Student: The target is a STAS/SEC14 domain-containing protein from Flammeovirga.

Target sequence: MKFNQIYKSDFQEIGYNESYQIIKSTWNTPINLSEKIYRQELNQYFDILKQTTPKNVLVDAVKAYYQILPETQEWMQKRSFEIHKEVNLKKMAWLVSSDLFSQMTFDQAIENLNEVVEFQLKYFDDLDDAQNWLK

Starting minibinder: MSEEERYERILNGALQFASDVALILVELDEEEREKIYETIRELFREENGEEVGEIVTEEARKNVESLLKLLQ

In silico complex, binder last:
Amino acid sequence: MKFNQIYKSDFQEIGYNESYQIIKSTWNTPINLSEKIYRQELNQYFDILKQTTPKNVLVDAVKAYYQILPETQEWMQKRSFEIHKEVNLKKMAWLVSSDLFSQMTFDQAIENLNEVVEFQLKYFDDLDDAQNWLK
Amino acid sequence: MSEEERYERILNGALQFASDVALILVELDEEEREKIYETIRELFREENGEEVGEIVTEEARKNVESLLKLLQ
Repeated sequence: MKFNQIYKSDFQEIGYNESYQIIKSTWNTPINLSEKIYRQELNQYFDILKQTTPKNVLVDAVKAYYQILPETQEWMQKRSFEIHKEVNLKKMAWLVSSDLFSQMTFDQAIENLNEVVEFQLKYFDDLDDAQNWLK
Repeated sequence: MSEEERYERILNGALQFASDVALILVELDEEEREKIYETIRELFREENGEEVGEIVTEEARKNVESLLKLLQ
């Protein structure tokens, strides 16, 4: 699957597959990233969602090492909720490291929710599996 | 990576999950949400210990309550 790059910084790369209407956001954030810079990167992500109105999003978080502060996490969640509704987002795939995926039981905890809700969330440890789910 | 750093990464990932899953849970009624909270608690307890199970579940609950206020 090919993504045309539309944004790149030291900490995030965003690509768009127009045919499948998928935004792919790839994060590469050190543990000691400043909160100000992290919020700036999130605002770029949200602005791009508003501009492209994708059907689905893939977040590649394998190298997302920044530890979010509680107030930043709350801000991000409320903004995500607003923007996901505005663009009518259908699916969100999170790609995480295999180590984290195997230890966290993410997929098991939400397995049946995708059958009963409109907005669907799924975690993966393999890029191809994530992309196939979003097709 | 030290054991403390590994635990902090697990906890951080679980807290991120609690935030993300709340975006789905707001679509459910209260009775359905309570069943999912118990499922989350048990699964994370089994895999990562009672402390992580409790923290993730209560954080998910707090996140849902916050989002429900925005819908008012």

Tutor: Every structure and effect discussed here is a prediction, and none comes from a binding measurement.

Student: The first variant combines S19G and E47K. The binder's Ser19 touches target Gln73 and hydrogen-bonds to Gln77, while its Glu47 rests against target Thr105. What happens?

Tutor: Predicted affinity increases, and this variant becomes the reference. Gly19 only grazes the two glutamines. Lys47 keeps the Thr105 contact, adds Gln103 and hydrogen-bonds to the backbone of target Ser102. That added reach may help, but the two substitutions cannot be credited separately.

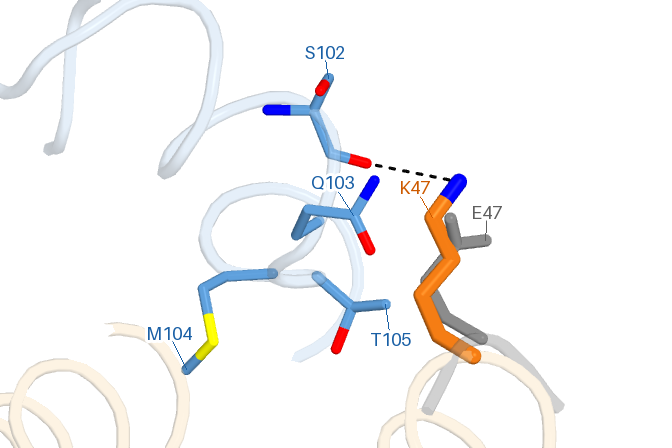
E47K beside target Ser102, Gln103, Met104 and Thr105, with the old side chain gray, the new one orange and the target's residues blue. Only one of the repeated predictions is pictured each time, with dashes for its possible hydrogen bonds; the text counts only contacts that most of the models share.

Student: What about I24K? Ile24, in the binder's first helix, lies against target Ile110, Leu113, Phe119 and Leu121.

Tutor: It is predicted to bind more weakly. The lysine loses Ile110, though it hydrogen-bonds to target Asn114 and the Phe119 backbone. Those bonds probably do not repay the cost of placing a charge among hydrophobic side chains.

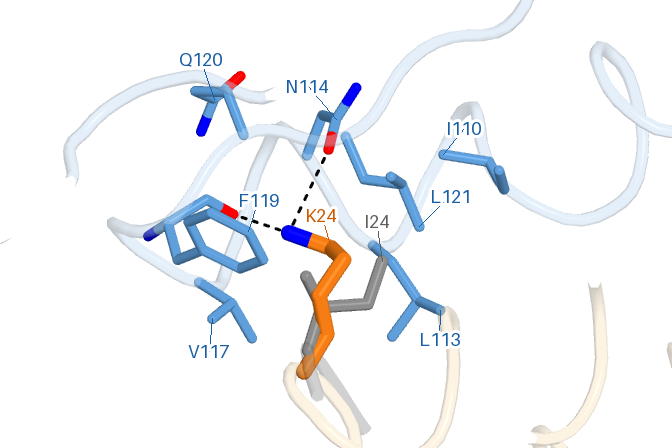
I24K with target Ile110, Leu113, Asn114, Phe119 and Leu121.

Student: In the same helix, Phe17 contacts target Phe106, Ala109, Ile110 and Tyr123. How does F17V fare?

Tutor: It ranks far lower. Valine keeps Phe106 and Tyr123 and touches Met104, but no longer reaches Ala109 or Ile110. It seems too small to fill the space the ring occupies.

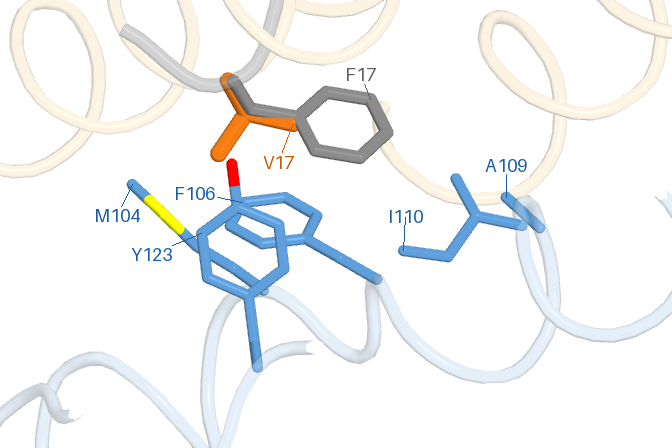
F17V with target Met104, Phe106, Ala109, Ile110 and Tyr123.

Student: Consider G19Q, L43Q and L70K together. Gly19 grazes target Gln73 and Gln77. Leu43, in the binder's second helix, touches target Thr105, Gln108 and Ala109, and Leu70, in its third, touches Lys78.

Tutor: Predicted affinity decreases sharply. Gln19 gains contact with target Met76 and Lys70 forms a salt bridge with Glu74, but Gln43 retains only Thr105. Lost nonpolar packing at position 43 is one possible cause, though any of the three could contribute.

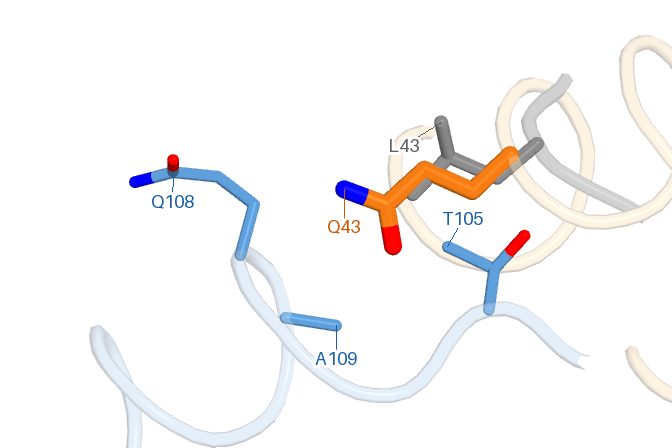
L43Q with target Thr105, Gln108 and Ala109.

Student: And A22Q, I36Q and L70F? The binder's Ala22 hardly meets target Gln77, Ile36 leans on Leu113, and Leu70 on Lys78.

Tutor: The combination is computed to be strongly unfavorable. Gln22 hydrogen-bonds to Gln77, Gln36 still touches Leu113, and Phe70 adds target Glu82. Elsewhere, binder Leu23 and Glu27 lose contacts with the target's loop from Val117 to Phe119. That loss, or a polar amide beside Leu113, might outweigh the gains, but no single substitution can be blamed.

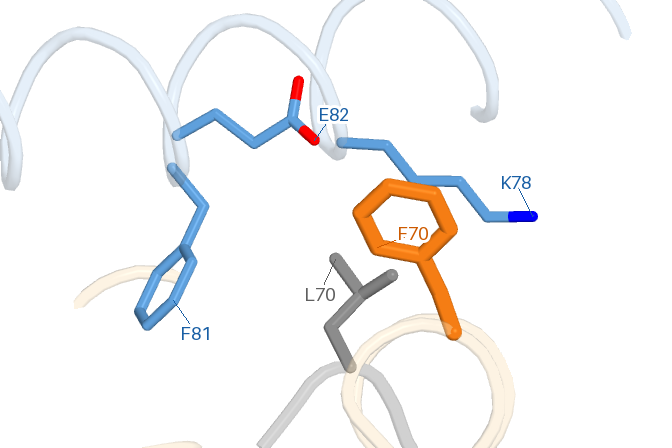
L70F with target Lys78, Phe81 and Glu82.

Student: Does I24H suit the site where Ile24 meets target Ile110, Leu113, Phe119 and Leu121?

Tutor: This variant is predicted to bind much more weakly. Histidine trades Ile110 for Val117 and hydrogen-bonds to the Phe119 backbone, while binder Glu27 loses its bonds to that loop. Together with the lysine result, this suggests that polar groups fit poorly here even when they find a partner.

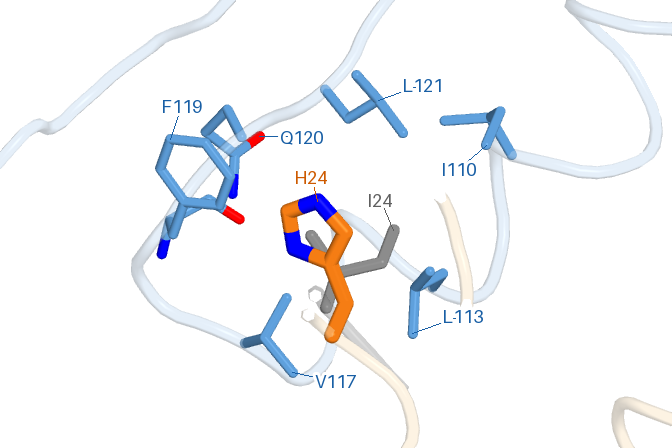
I24H with target Ile110, Leu113, Val117, Phe119 and Leu121.

Student: Binder Glu27 touches target Val117 and hydrogen-bonds to the backbone of Glu118 and Phe119, but it also sits near Glu118's negative charge. What does E27I do?

Tutor: It ranks lower. Isoleucine contacts only Val117, and binder Leu23 loses Phe119. The backbone hydrogen bonds appear to be worth more than relief from the like charge.

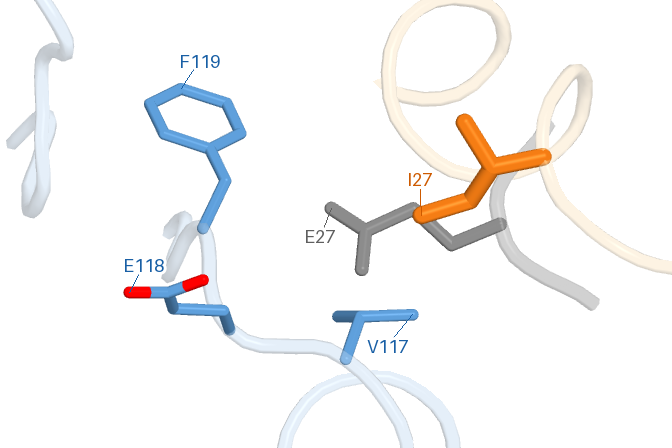
E27I with target Val117, Glu118 and Phe119.

Student: Suppose E27L comes with L43F and L67E. Glu27 holds that same target loop, Leu43 touches target Thr105, Gln108 and Ala109, and Leu67, in the third helix, rests on target Phe81.

Tutor: The variant ranks far lower, and its placement on the target is too uncertain to describe new contacts. Losing the glutamate's hydrogen bonds, crowding position 43 or putting a charge beside Phe81 could each be responsible.

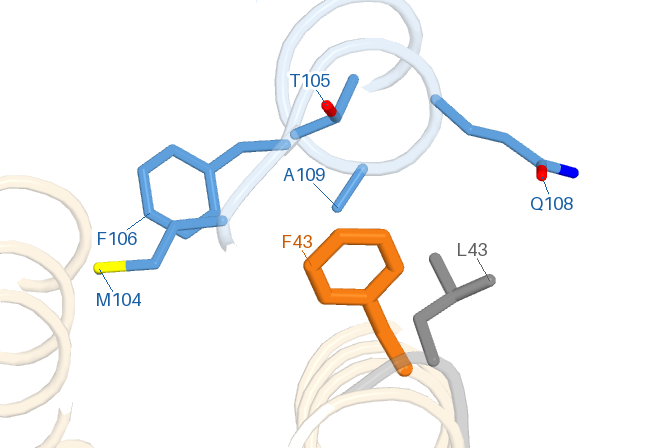
L43F with target Met104, Thr105, Phe106, Gln108 and Ala109.

Student: What about D20N? Asp20, in the first helix, hydrogen-bonds to target Trp94 and Tyr123 and touches Leu121, all on strands.

Tutor: It is predicted to bind much more tightly and becomes the new reference. Asparagine hydrogen-bonds to Tyr123 and now to Gln77 in place of Trp94, and it lies against Met92, Trp94 and Leu121. A neutral amide is probably easier to bury in these largely nonpolar surroundings than a carboxylate, and it can donate hydrogen bonds as well as accept them.

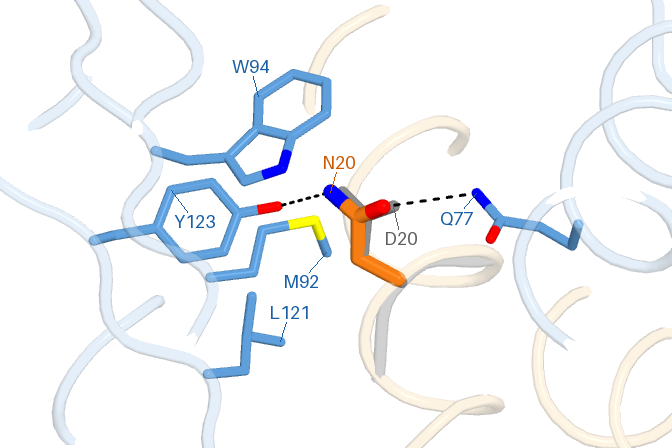
D20N with target Gln77, Met92, Trp94, Leu121 and Tyr123.

Student: How does F17W compare with Phe17, which sits against target Phe106, Ala109, Ile110 and Tyr123?

Tutor: Predicted affinity is essentially unchanged, so the reference keeps phenylalanine. Tryptophan touches the same residues. The site seems to accept either large aromatic side chain, with no reward for extra bulk.

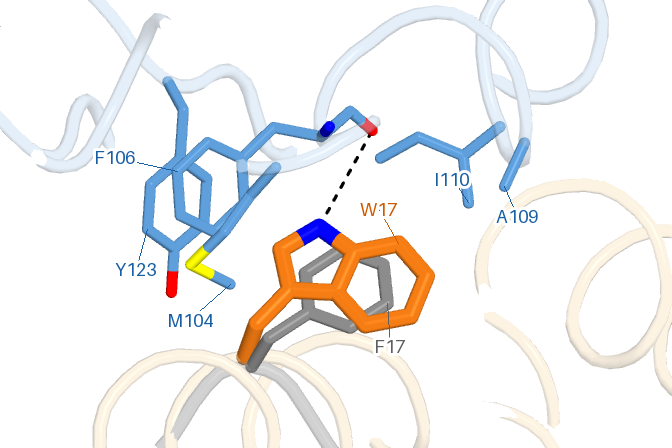
F17W with target Phe106, Ala109, Ile110 and Tyr123.

Student: Binder Val21 touches target Ile110. Does V21L matter?

Tutor: It ranks about the same and is not kept. Leucine only brushes target Ile110, Leu113 and Leu121, so its added length apparently buys no close packing.

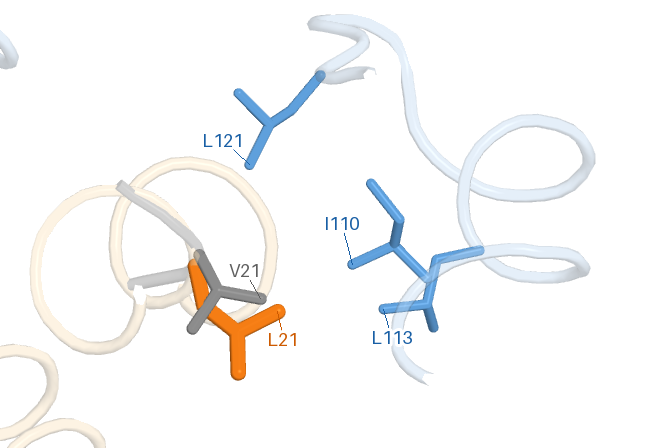
V21L with target Ile110, Leu113 and Leu121.

Student: Now take N12M with A14M. Binder Asn12 hydrogen-bonds to the backbone of target Tyr66 and Ile68 and touches Gln67, while Ala14 just skims target Met104.

Tutor: The pair is computed to be unfavorable. Met12 keeps only Gln67, and Met14 meets Gln103. Methionine cannot replace the amide's bonds to the loop backbone, which is a plausible cause, although A14M may contribute too.

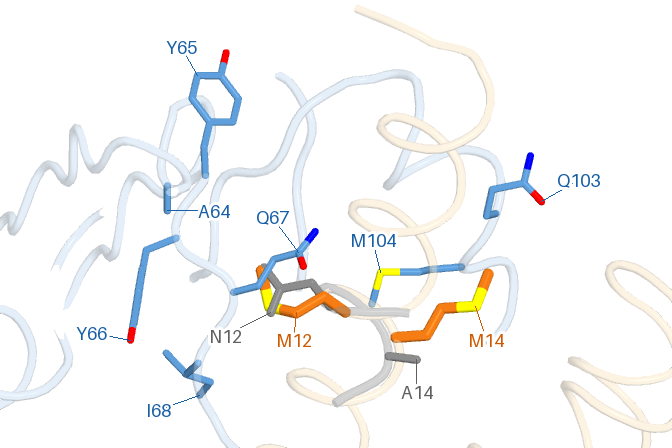
N12M and A14M with target Tyr66, Gln67, Ile68, Gln103 and Met104.

Student: What follows from Q16M, I24L and N48P? Gln16 touches target Trp94, and Ile24 now contacts Leu113, Val117, Phe119 and Leu121. Asn48, in a binder loop, hydrogen-bonds to the backbone of target Gln103.

Tutor: This variant ranks higher, and all three substitutions enter the reference. Met16 reaches target Ile68 and Met76 as well as Trp94. Leu24 preserves the isoleucine's contacts, and Pro48 gives up the hydrogen bond and rests against Met104. Broader nonpolar packing is a reasonable explanation, but the share of each substitution is unknown.

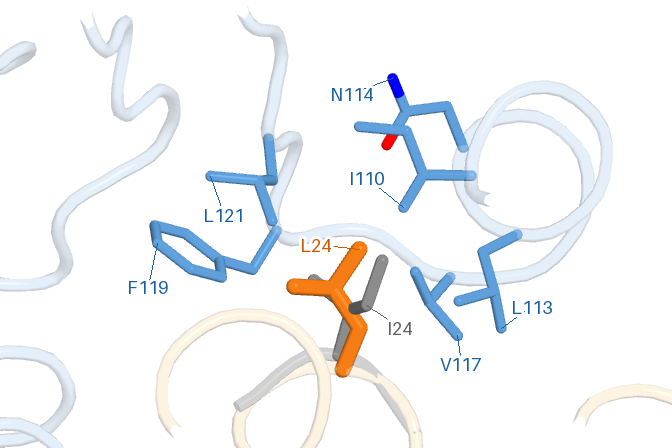
I24L with target Leu113, Val117, Phe119 and Leu121.

Student: And L24E, L25V and E27L? Leu24 occupies that hydrophobic patch, Leu25 touches target Leu113, and Glu27 now touches only Val117.

Tutor: Predicted affinity decreases steeply. The binder shifts on the target, and none of the three new residues holds a stable contact. Glutamate in the hydrophobic patch is a likely culprit, given the lysine and histidine results, but replacing Glu27 has also ranked lower on its own.

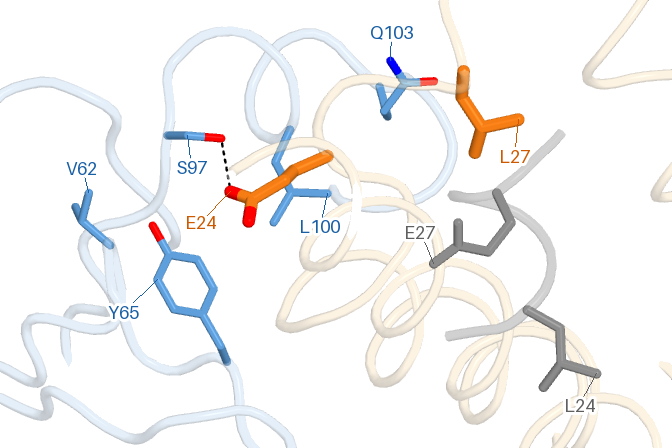
L24E and E27L, with the old binder laid onto the new pose, and target Val62, Tyr65, Ser97, Leu100 and Gln103.

Student: Near the start of the first helix, Arg6 forms a salt bridge with target Asp99. What is the effect of R6M?

Tutor: There is no appreciable change in rank, and arginine stays. Methionine still touches Asp99 without the charge pairing. The bridge may be worth little because water competes for it at the edge of the interface.

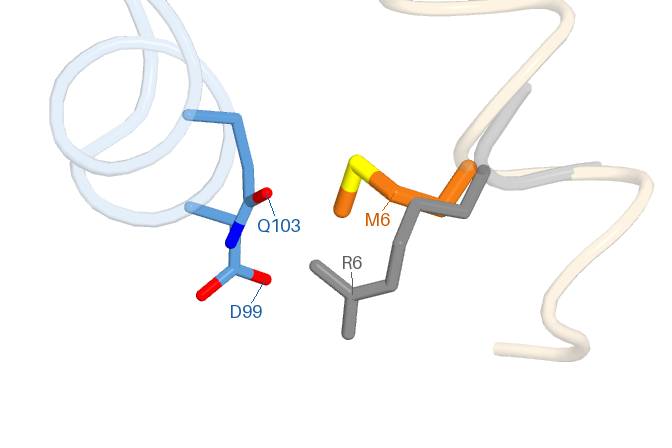
R6M with target Asp99 and Gln103.

Student: Leu28, in the loop after that helix, contacts target Leu113 and Val117. How about L28M?

Tutor: It is computed to be neutral, so the reference stands. Methionine keeps Leu113 and loses Val117, which suggests some freedom in the shape of the nonpolar side chain here.

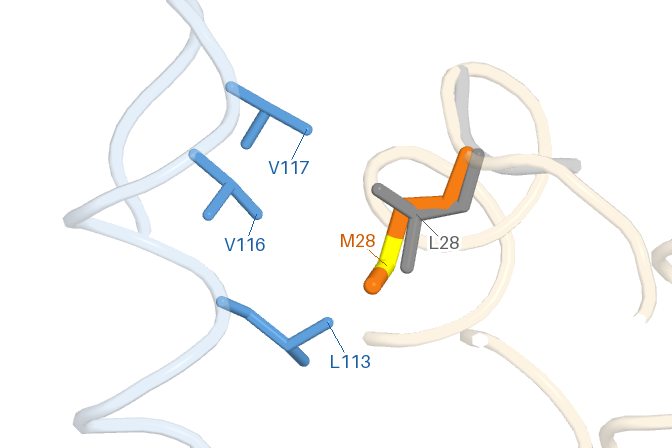
L28M with target Leu113, Val116 and Val117.

Student: What about I10L, M16N and L70Y? The binder's Ile10 touches target Gln103, Met16 contacts Ile68, Met76 and Trp94, and Leu70 touches Lys78.

Tutor: The variant is predicted to bind far more weakly. Leu10 adds target Leu100, and Tyr70 hydrogen-bonds to Glu82. Asn16 bonds to the backbone of Tyr66 and Ile68 but loses Met76 and Trp94, while binder Asn12 loses its own bond to Ile68. Weaker packing at position 16 could explain the drop, though the other substitutions may share in it.

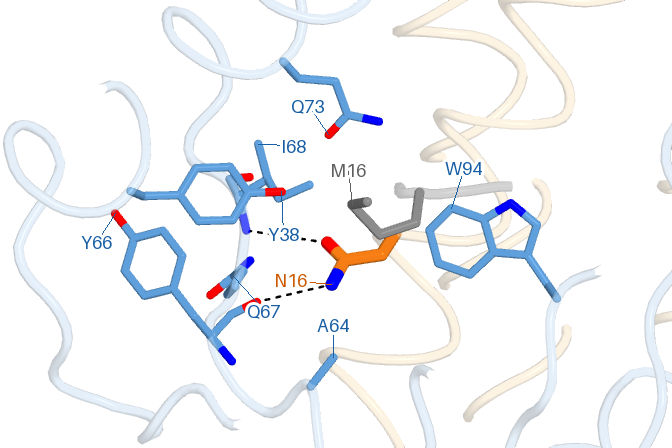
M16N with target Tyr66, Gln67, Ile68 and Trp94.

Student: Which design is best overall?

Tutor: The one carrying Q16M, S19G, D20N, I24L, E47K and N48P. It ranks far higher than the starting design, and its interface is predicted with confidence.

Final sequence: MSEEERYERILNGALMFAGNVALLLVELDEEEREKIYETIRELFREKPGEEVGEIVTEEARKNVESLLKLLQ

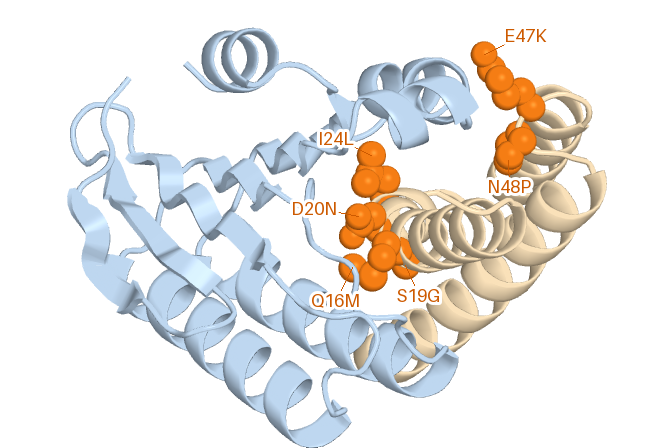
The final complex, with the target pale blue, the binder pale orange and the side chains that differ from the start as orange spheres.

Student: What does this target want from a binder?

Tutor: The predictions favor an interface carried by the binder's first helix. Position 17 wants a large aromatic against target Phe106, Ala109, Ile110 and Tyr123. Position 20 prefers neutral asparagine to aspartate between target Gln77, Trp94 and Tyr123, the clearest gain from a single substitution. Position 24 wants leucine or isoleucine against target Leu113, Phe119 and Leu121. Glutamate is preferred to isoleucine at 27, although its backbone hydrogen bonds are absent from the final model.

With less certainty, because they change only in groups, the predictions favor binder Asn12, Met16, Gly19, Lys47 and Pro48, and keeping the leucines at 43, 67 and 70. Positions 6, 21 and 28 tolerate the nonpolar replacements tried. The things to avoid are a small side chain at 17, a charged or polar one at 24, and giving up nonpolar packing for extra hydrogen bonds or salt bridges, which repeatedly appear in variants that rank lower.